Exposed aromatic rings lay beside clusters of charged side chains at this site on a four helix bundle protein from Vibrio. An antibody Fv therefore had to cover greasy surface without leaving nearby charges stripped of water and short of partners.

Target sequence: MDFERLKVWQKSMLICERVHELFRGSNEFALKDQVFRSALSIPFNIAEGEERFSAKEAIRFLYIAKGSAGELLTQLILSHRLGIIETKDFTQLEASIREVSKMIAGLIRSKSGALR

Starting Fv: VH: EVQLVESGGDLVKPGGSLKLSCAASRFDFMFYPMSWVRQTPDKRLEWVATIFLKETDKYYPDSVKGRFTISRDNAKNTLYLQMSSLRSEDTAMYYCARQKNRVLAYWGQGTSVTVSS VL: DVVMTQTPLSLPVSLGDQASISCRSSQSLLGDDGNSYLHWYLQKPGQSPKVLMYKASNRASGVSDRFSGSGSGTDFTLKISRVEAEDLGVYFCSQQLSVQITFGAGTKLELK

Co-folded model of the target and the binder:
């Protein structure tokens, strides 16, 4: 599959761009670094899985991507509680991340079905 | 359109070293496995190295394992091939290639390496 | 290593001819997704190789429908319905079932 055509990859890239915009001016360097790494990990592992040699390998990378989505959400919850990002921005990102996590789970199910 | 430009090819003596570069543009370099493929003087194609998205995830055929190192700098959109202990059979045109869906989908123009006494 | 055998090594043609190139692998190229990981590359004179067909039967972007690929497992064929001057060059088959990549020796398509 061409991962660039996957909606889940495209949406995860938009999350990365939005996160970069929101944290660009932050002086919370340790948190900012963690947020950027977790955000980038989502599309990175989706792409890695699609470039591998089996559905089993692809699923492994998709689980890593899903874990990164959860990690990012946690970091954004903390960022919101600390006042680093506003409620409107947090709410939009939370919805997007939860949608991407659900889409990853759907892709895992689809690839698991192909193994049977 | 994907653009790959190799450089660093030269004439070297046996036992020497050389570092090839491949400048990538017009695509999100960090999301693609990258390969080096060489074309020997008899026009045969031989795979030389592949690096996946993680820097530690590298693969080589036995003919170059231990002598060649593939690497990538995603910040500079650049792929590298460090060659050492060069032999006359390493003489070839070296191509940089981007993998896509387990296909060498885009190839550069190549850089020429000659290993000669 | 997976050995790729191409026949013929030289294929002289006239423009407008149909051409057929065979590729055989020493082991099955069938992946767990049901696709055969056999690809065709064309190297025109003075140029680098360029992907022509992938996964046996899929044309790369911009490739004429005069090209068709067939086969599964170990035996594969590339056909050109009407050879044009731009088709001349060397055709390589290649396998990429896993991380290792191997190539056939090439078939030179040239004018009689």
């Amino acid at each position: 599959m061409d991962f660039e055509r996957l909606k889940v990859w495209q949406k995860s890239m938009l999350i990365c761009e939005r996160v970069h915009e929101l944290f660009r001016g932050s002086n919370e360097f340790a948190l900012k670094d963690q947020v950027f790494r977790s955000a980038l990990s989502i599309p990175f592992n989706i792409a890695e899985g699609e470039e591998r040699f089996s559905a089993k390998e692809a699923i492994r990378f998709l689980y890593i991507a899903k874990g990164s989505a959860g990690e990012l959400l946690t970091q954004l919850i903390l960022s919101h509680r600390l006042g680093i990002i506003e409620t409107k921005d947090f709410t939009q990102l939370e919805a997007s991340i939860r949608e991407v996590s659900k889409m990853i789970a759907g892709l895992i199910r689809s690839k698991s079905g192909a193994l049977r | 359109e994907v653009q790959l430009v190799e450089s660093g090819g030269d004439l070297v003596k046996p036992g020497g070293s050389l570092k090839l570069s491949c400048a990538a543009s017009r695509f999100d370099f960090m999301f693609y496995p990258m390969s080096w493929v060489r074309q020997t003087p008899d026009k045969r194609l031989e795979w030389v190295a592949t690096i996946f998205l993680k820097e530690t995830d590298k693969y080589y055929p036995d003919s170059v394992k231990g002598r060649f190192t593939i690497s990538r700098d995603n910040a500079k959109n650049t792929l590298y091939l460090q060659m050492s202990s060069l032999r006359s059979e390493d003489t070839a045109m070296y191509y940089c290639a981007r993998q896509k869906n387990r296909v060498l989908a885009y190839w550069g123009q190549g850089t020429s390496v000659t290993v000669s006494s | 290593d997976v050995v790729m055998t191409q026949t013929p090594l030289s294929l002289p043609v006239s423009l407008g001819d149909q051409a057929s190139i065979s590729c055989r692998s020493s082991q099955s190229l069938l992946g767990d997704d049901g696709n055969s990981y056999l690809h065709w590359y064309l190297q025109k004179p003075g140029q680098s190789p360029k992907v022509l067909m992938y996964k046996a039967s899929n044309r790369a972007s911009g490739v004429s429908d005069r090209f068709s690929g067939s086969g599964s497992g170990t035996d594969f064929t590339l056909k050109i319905s009407r050879v044009e001057a731009e088709d001349l060059g060397v055709y390589f088959c290649s396998q990429q079932l896993s991380v290792q990549i191997t190539f056939g020796a090439g078939t030179k398509l040239e004018l009689k």

All structures were computed rather than measured, and every outcome rested on a prediction model's score for the interface. Numbering is sequential along each chain. Antibody residues are marked heavy or light, and all others belong to the target.

The first candidate carried heavy Y32F in CDR-H1, where the tyrosine lay against target F3 and hydrogen-bonded to E4. It scored below the starting design. Phenylalanine kept the F3 contact but lost the hydrogen bond, suggesting that a polar partner for E4 mattered.

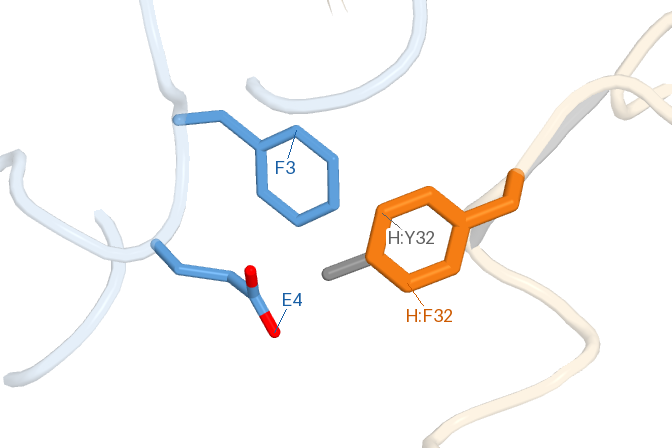
Heavy Y32F near target F3 and E4, with the old side chain gray, the new one orange and target residues blue. Only one of the repeated predictions is pictured each time, with dashes for its possible hydrogen bonds; the discussion ignores those that don't recur across predictions.

Heavy F31Y added a hydroxyl to a ring nestled among target F3, W9, M13, P43, F44 and A47. Predicted binding was much weaker. The model could not place this variant reliably, but burying a hydroxyl in such nonpolar surroundings was probably costly.

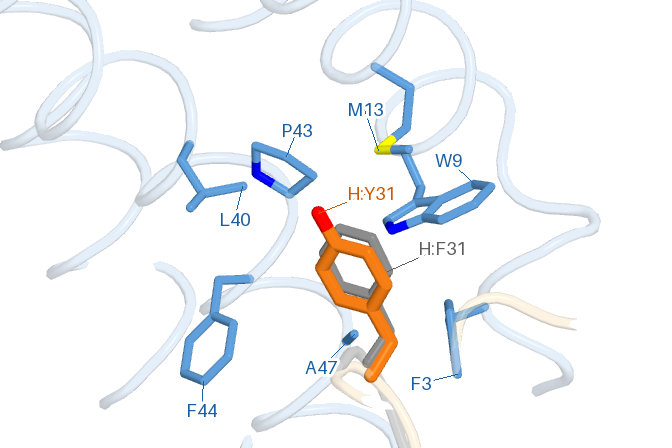
Heavy F31Y among target F3, W9, M13, L40, P43, F44 and A47.

In CDR-H2, heavy L53K replaced a leucine that touched target F44, A47 and E48. The candidate came out behind in the prediction, and its pose was uncertain. Although lysine might have paired with E48, its charge may have suited F44 and A47 poorly.

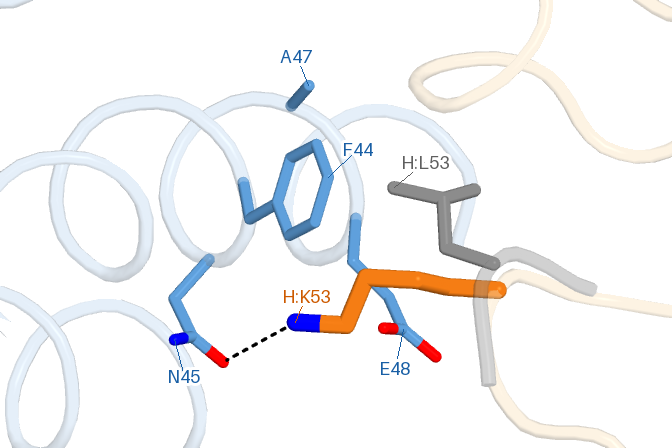
Heavy L53K beside target F44, N45, A47 and E48.

Heavy Y32R exchanged the tyrosine contacting target F3 and E4 for a cation. Predicted binding was stronger, and this became the current lead. Arginine still rested on F3 and formed salt bridges with D2, E4 and E51. Meanwhile, heavy K100 lost its bridges to D2 and E4, and heavy N101 gained contact with D2. Arginine apparently served this acidic cluster better than the earlier arrangement had.

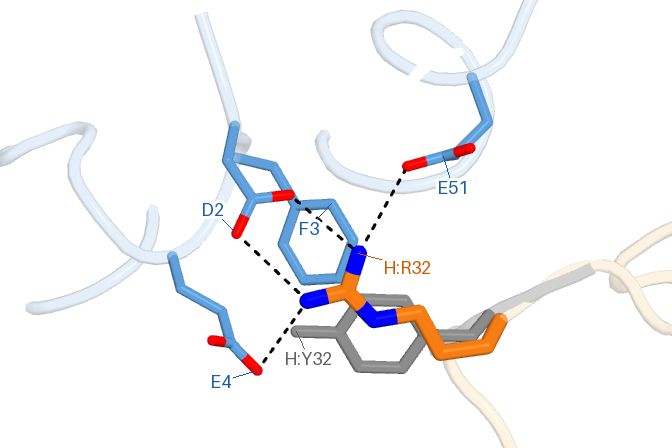
Heavy Y32R with target D2, F3, E4 and E51.

The next candidate combined heavy L53P, at the leucine on target F44, A47 and E48, with light V99P, at a CDR-L3 valine on F53. It scored about level with the current lead and was not kept. The heavy-chain proline retained only F44, while the light-chain proline still met F53. Their separate effects could not be told apart.

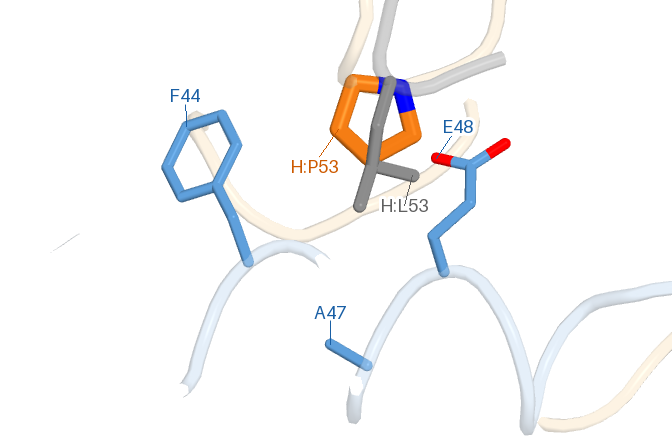
Heavy L53P beside target F44, A47 and E48.

Heavy L53D and heavy D57K came together. The leucine lay on target F44, A47 and E48, while the original aspartate formed a salt bridge with R52 and sat near the like-charged E48. The predicted effect was strongly negative, with no dependable pose. An acid beside E48 or a lysine facing R52 could each have caused repulsion.

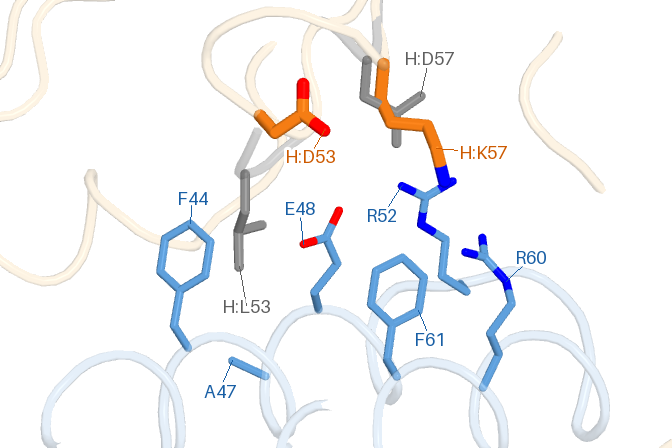
Heavy L53D and heavy D57K, laid onto the earlier design's pose, near target F44, A47, E48 and R52.

Heavy K54L was paired with light S98A. The lysine had only grazed target F44, N45, E48 and F61, and the serine had just reached F53. This pair scored far below the current lead. No trustworthy pose emerged, and such faint original contacts did not explain the loss.

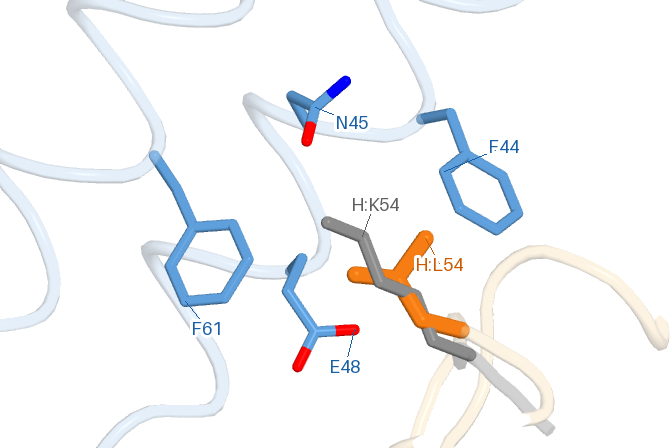
Heavy K54L near target F44, N45, E48 and F61.

Heavy P33A removed a CDR-H1 proline that rested against target E51. By the score, the candidate was markedly inferior. Alanine hardly reached E51, so in this background the ring may have supplied useful packing or held the loop in shape.

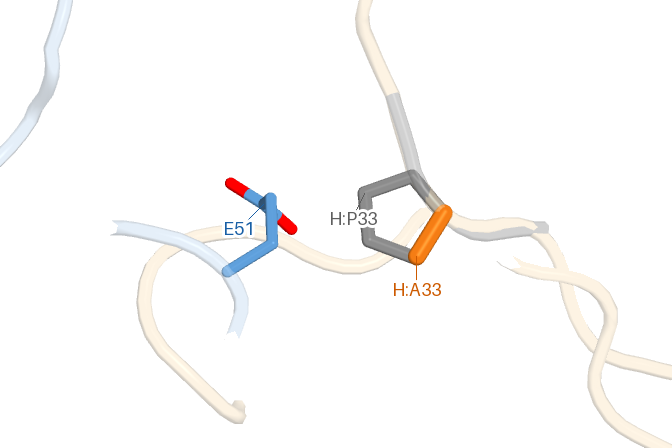
Heavy P33A beside target E51.

In CDR-H3, heavy N101S shortened an asparagine that touched target D2 and hydrogen-bonded through its own backbone to E51. Predicted binding was essentially unchanged, and the asparagine stayed. Serine preserved the backbone bond and gave up the D2 contact, which seemed to matter little.

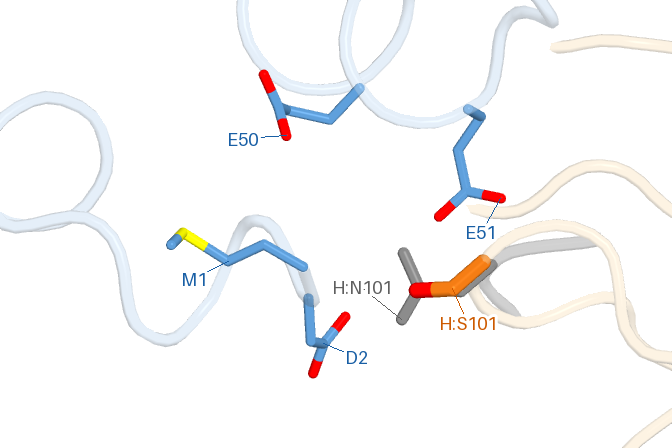
Heavy N101S with target M1, D2, E50 and E51.

Heavy K54G deleted the side chain that skimmed target F44, N45, E48 and F61. The predicted effect was neutral, so the current lead stood. Glycine made a backbone hydrogen bond to E48. The lysine thus looked dispensable, and losing its charge was unlikely to explain the earlier result with heavy K54L and light S98A.

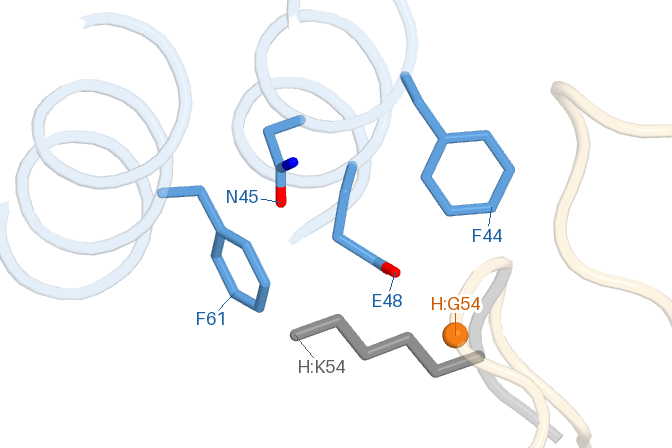
Heavy K54G near target F44, N45, E48 and F61.

Heavy F52I put a branched side chain in place of a CDR-H2 ring lying against target R52 and F53. It came out far behind in the prediction and could not be positioned with confidence. A flat aromatic face can pack against both arginine and phenylalanine, something isoleucine probably could not reproduce.

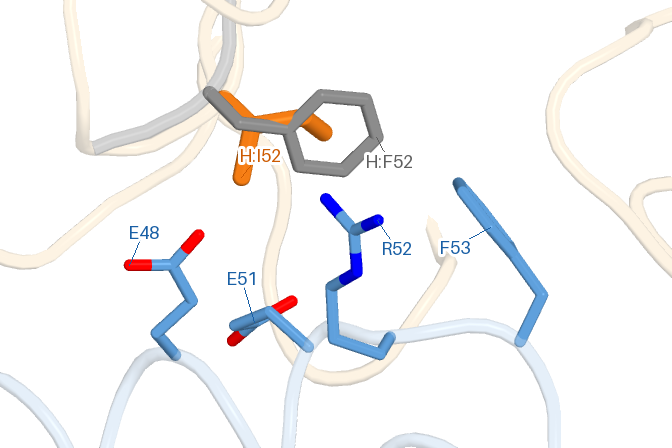
Heavy F52I with target E48, E51, R52 and F53.

Light L97I altered a CDR-L3 leucine in marginal contact with target F53. The score hardly moved, and the change was dropped. Isoleucine was equally peripheral, which likely made its different branching unimportant.

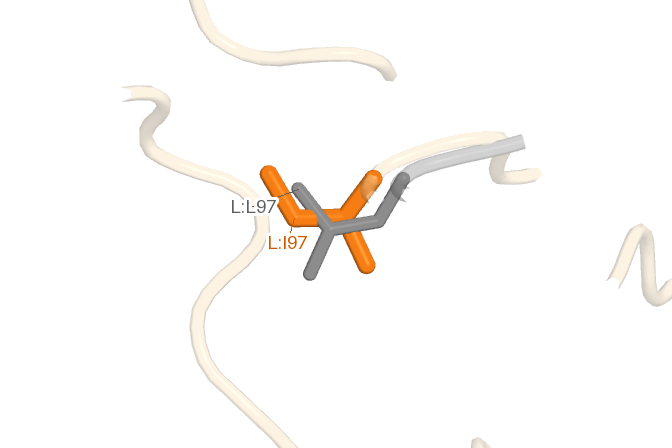
Light L97I, with no target residue close enough to be drawn.

Heavy Q99H replaced a CDR-H3 glutamine that only brushed target E51. This candidate scored above the current lead and took its place. Histidine was no more engaged with E51, so the contacts left the gain unexplained.

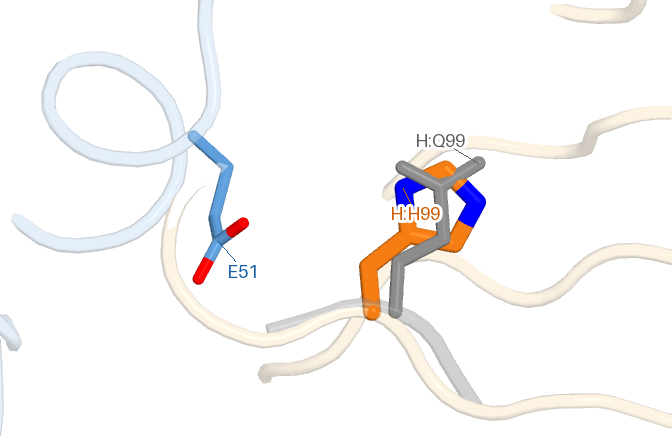
Heavy Q99H beside target E51.

Heavy L53P then returned alone, again replacing the leucine on target F44, A47 and E48. Predicted binding was weaker. Proline touched F44 and E48 but not A47, and presumably covered the patch less well. The earlier level result may have reflected compensation by light V99P or the absence of heavy H99.

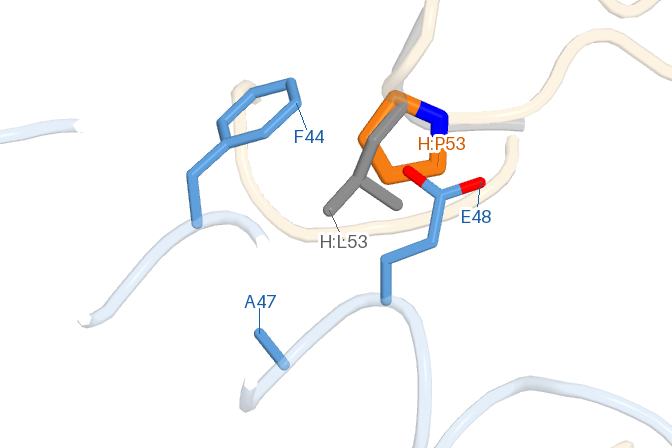
Heavy L53P with target F44, A47 and E48.

Light Q96L and light S98T arrived together in CDR-L3, where the glutamine had no consistent target contact and the serine merely grazed F53. The pair came out ahead in the prediction, and both were carried forward. Leucine now packed against F53, threonine stayed marginal, and light D32 gained contact with L115. Extra nonpolar cover for F53 was a plausible cause, though neither change was tested alone.

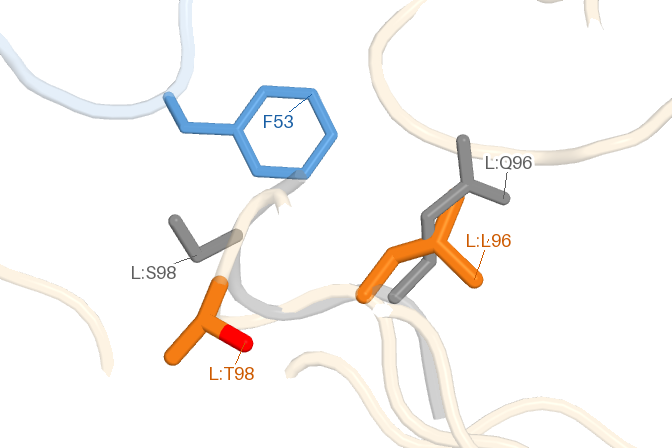
Light Q96L and light S98T near target F53.

Heavy K100S shortened the lysine that still touched target D2 but had lost its salt bridges when heavy R32 arrived. The predicted effect was positive, making this the current lead. Serine hydrogen-bonded to D2. Nearby, heavy H99 gained contact with F53, heavy R102 met R52, and heavy N101 bonded to the backbone of E50, although heavy L53 lost a backbone hydrogen bond to E48. A small polar residue may have let CDR-H3 settle more closely.

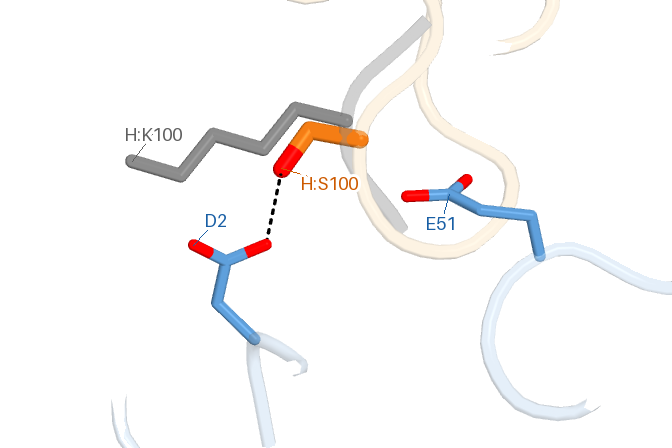
Heavy K100S with target D2 and E51.

Heavy P33A was tried again on this lead, where the proline still lay against target E51. It was superior by the score and was kept. Alanine now packed against E51 and hydrogen-bonded to it through the backbone. Heavy R32 lost its bridge to E51, while heavy L53 gained contact with E51, heavy D57 packed against R52, and heavy N101 bonded to the backbone of M1. Unlike proline, alanine has a backbone NH to donate. The intervening changes may have brought E51 within its reach, which would explain why the same change had earlier scored so poorly.

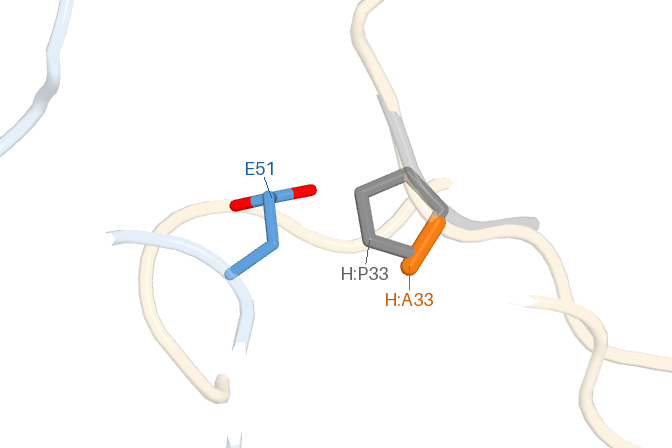
Heavy P33A next to target E51.

The best design overall carried heavy Y32R, P33A, Q99H and K100S, with light Q96L and S98T. Its predicted binding was far stronger than that of the starting Fv, and its interface was modelled with confidence.

Final Fv: VH: EVQLVESGGDLVKPGGSLKLSCAASRFDFMFRAMSWVRQTPDKRLEWVATIFLKETDKYYPDSVKGRFTISRDNAKNTLYLQMSSLRSEDTAMYYCARHSNRVLAYWGQGTSVTVSS VL: DVVMTQTPLSLPVSLGDQASISCRSSQSLLGDDGNSYLHWYLQKPGQSPKVLMYKASNRASGVSDRFSGSGSGTDFTLKISRVEAEDLGVYFCSQLLTVQITFGAGTKLELK

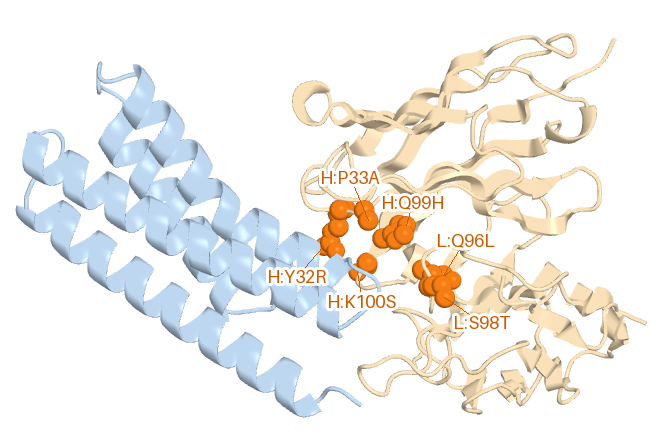
The whole final complex, with the target pale blue, the binder pale orange and side chains that differ from the start as orange spheres.

For this target, the predictions favored nonpolar cover of the aromatic surfaces. That meant phenylalanine at heavy 31 in the pocket around target F3, W9 and F44, and leucine at heavy 53 across F44 and A47. Target F53 was best surrounded by an aromatic ring at heavy 52 together with heavy H99, heavy R102, light L96 and light V99.

At the acidic cluster, they favored arginine at heavy 32 for target D2 and E4 and, alongside it, a small hydrogen-bonding residue at heavy 100. Alanine at heavy 33 offered a backbone donor to E51, but helped only after the other changes were in place. Heavy D57 remained the partner for target R52.

The predictions argued against a hydroxyl on the heavy 31 ring, a purely nonpolar ring at heavy 32, and isoleucine at heavy 52. They also disfavored lysine or an unaccompanied proline at heavy 53, and aspartate there combined with charge reversal at heavy 57.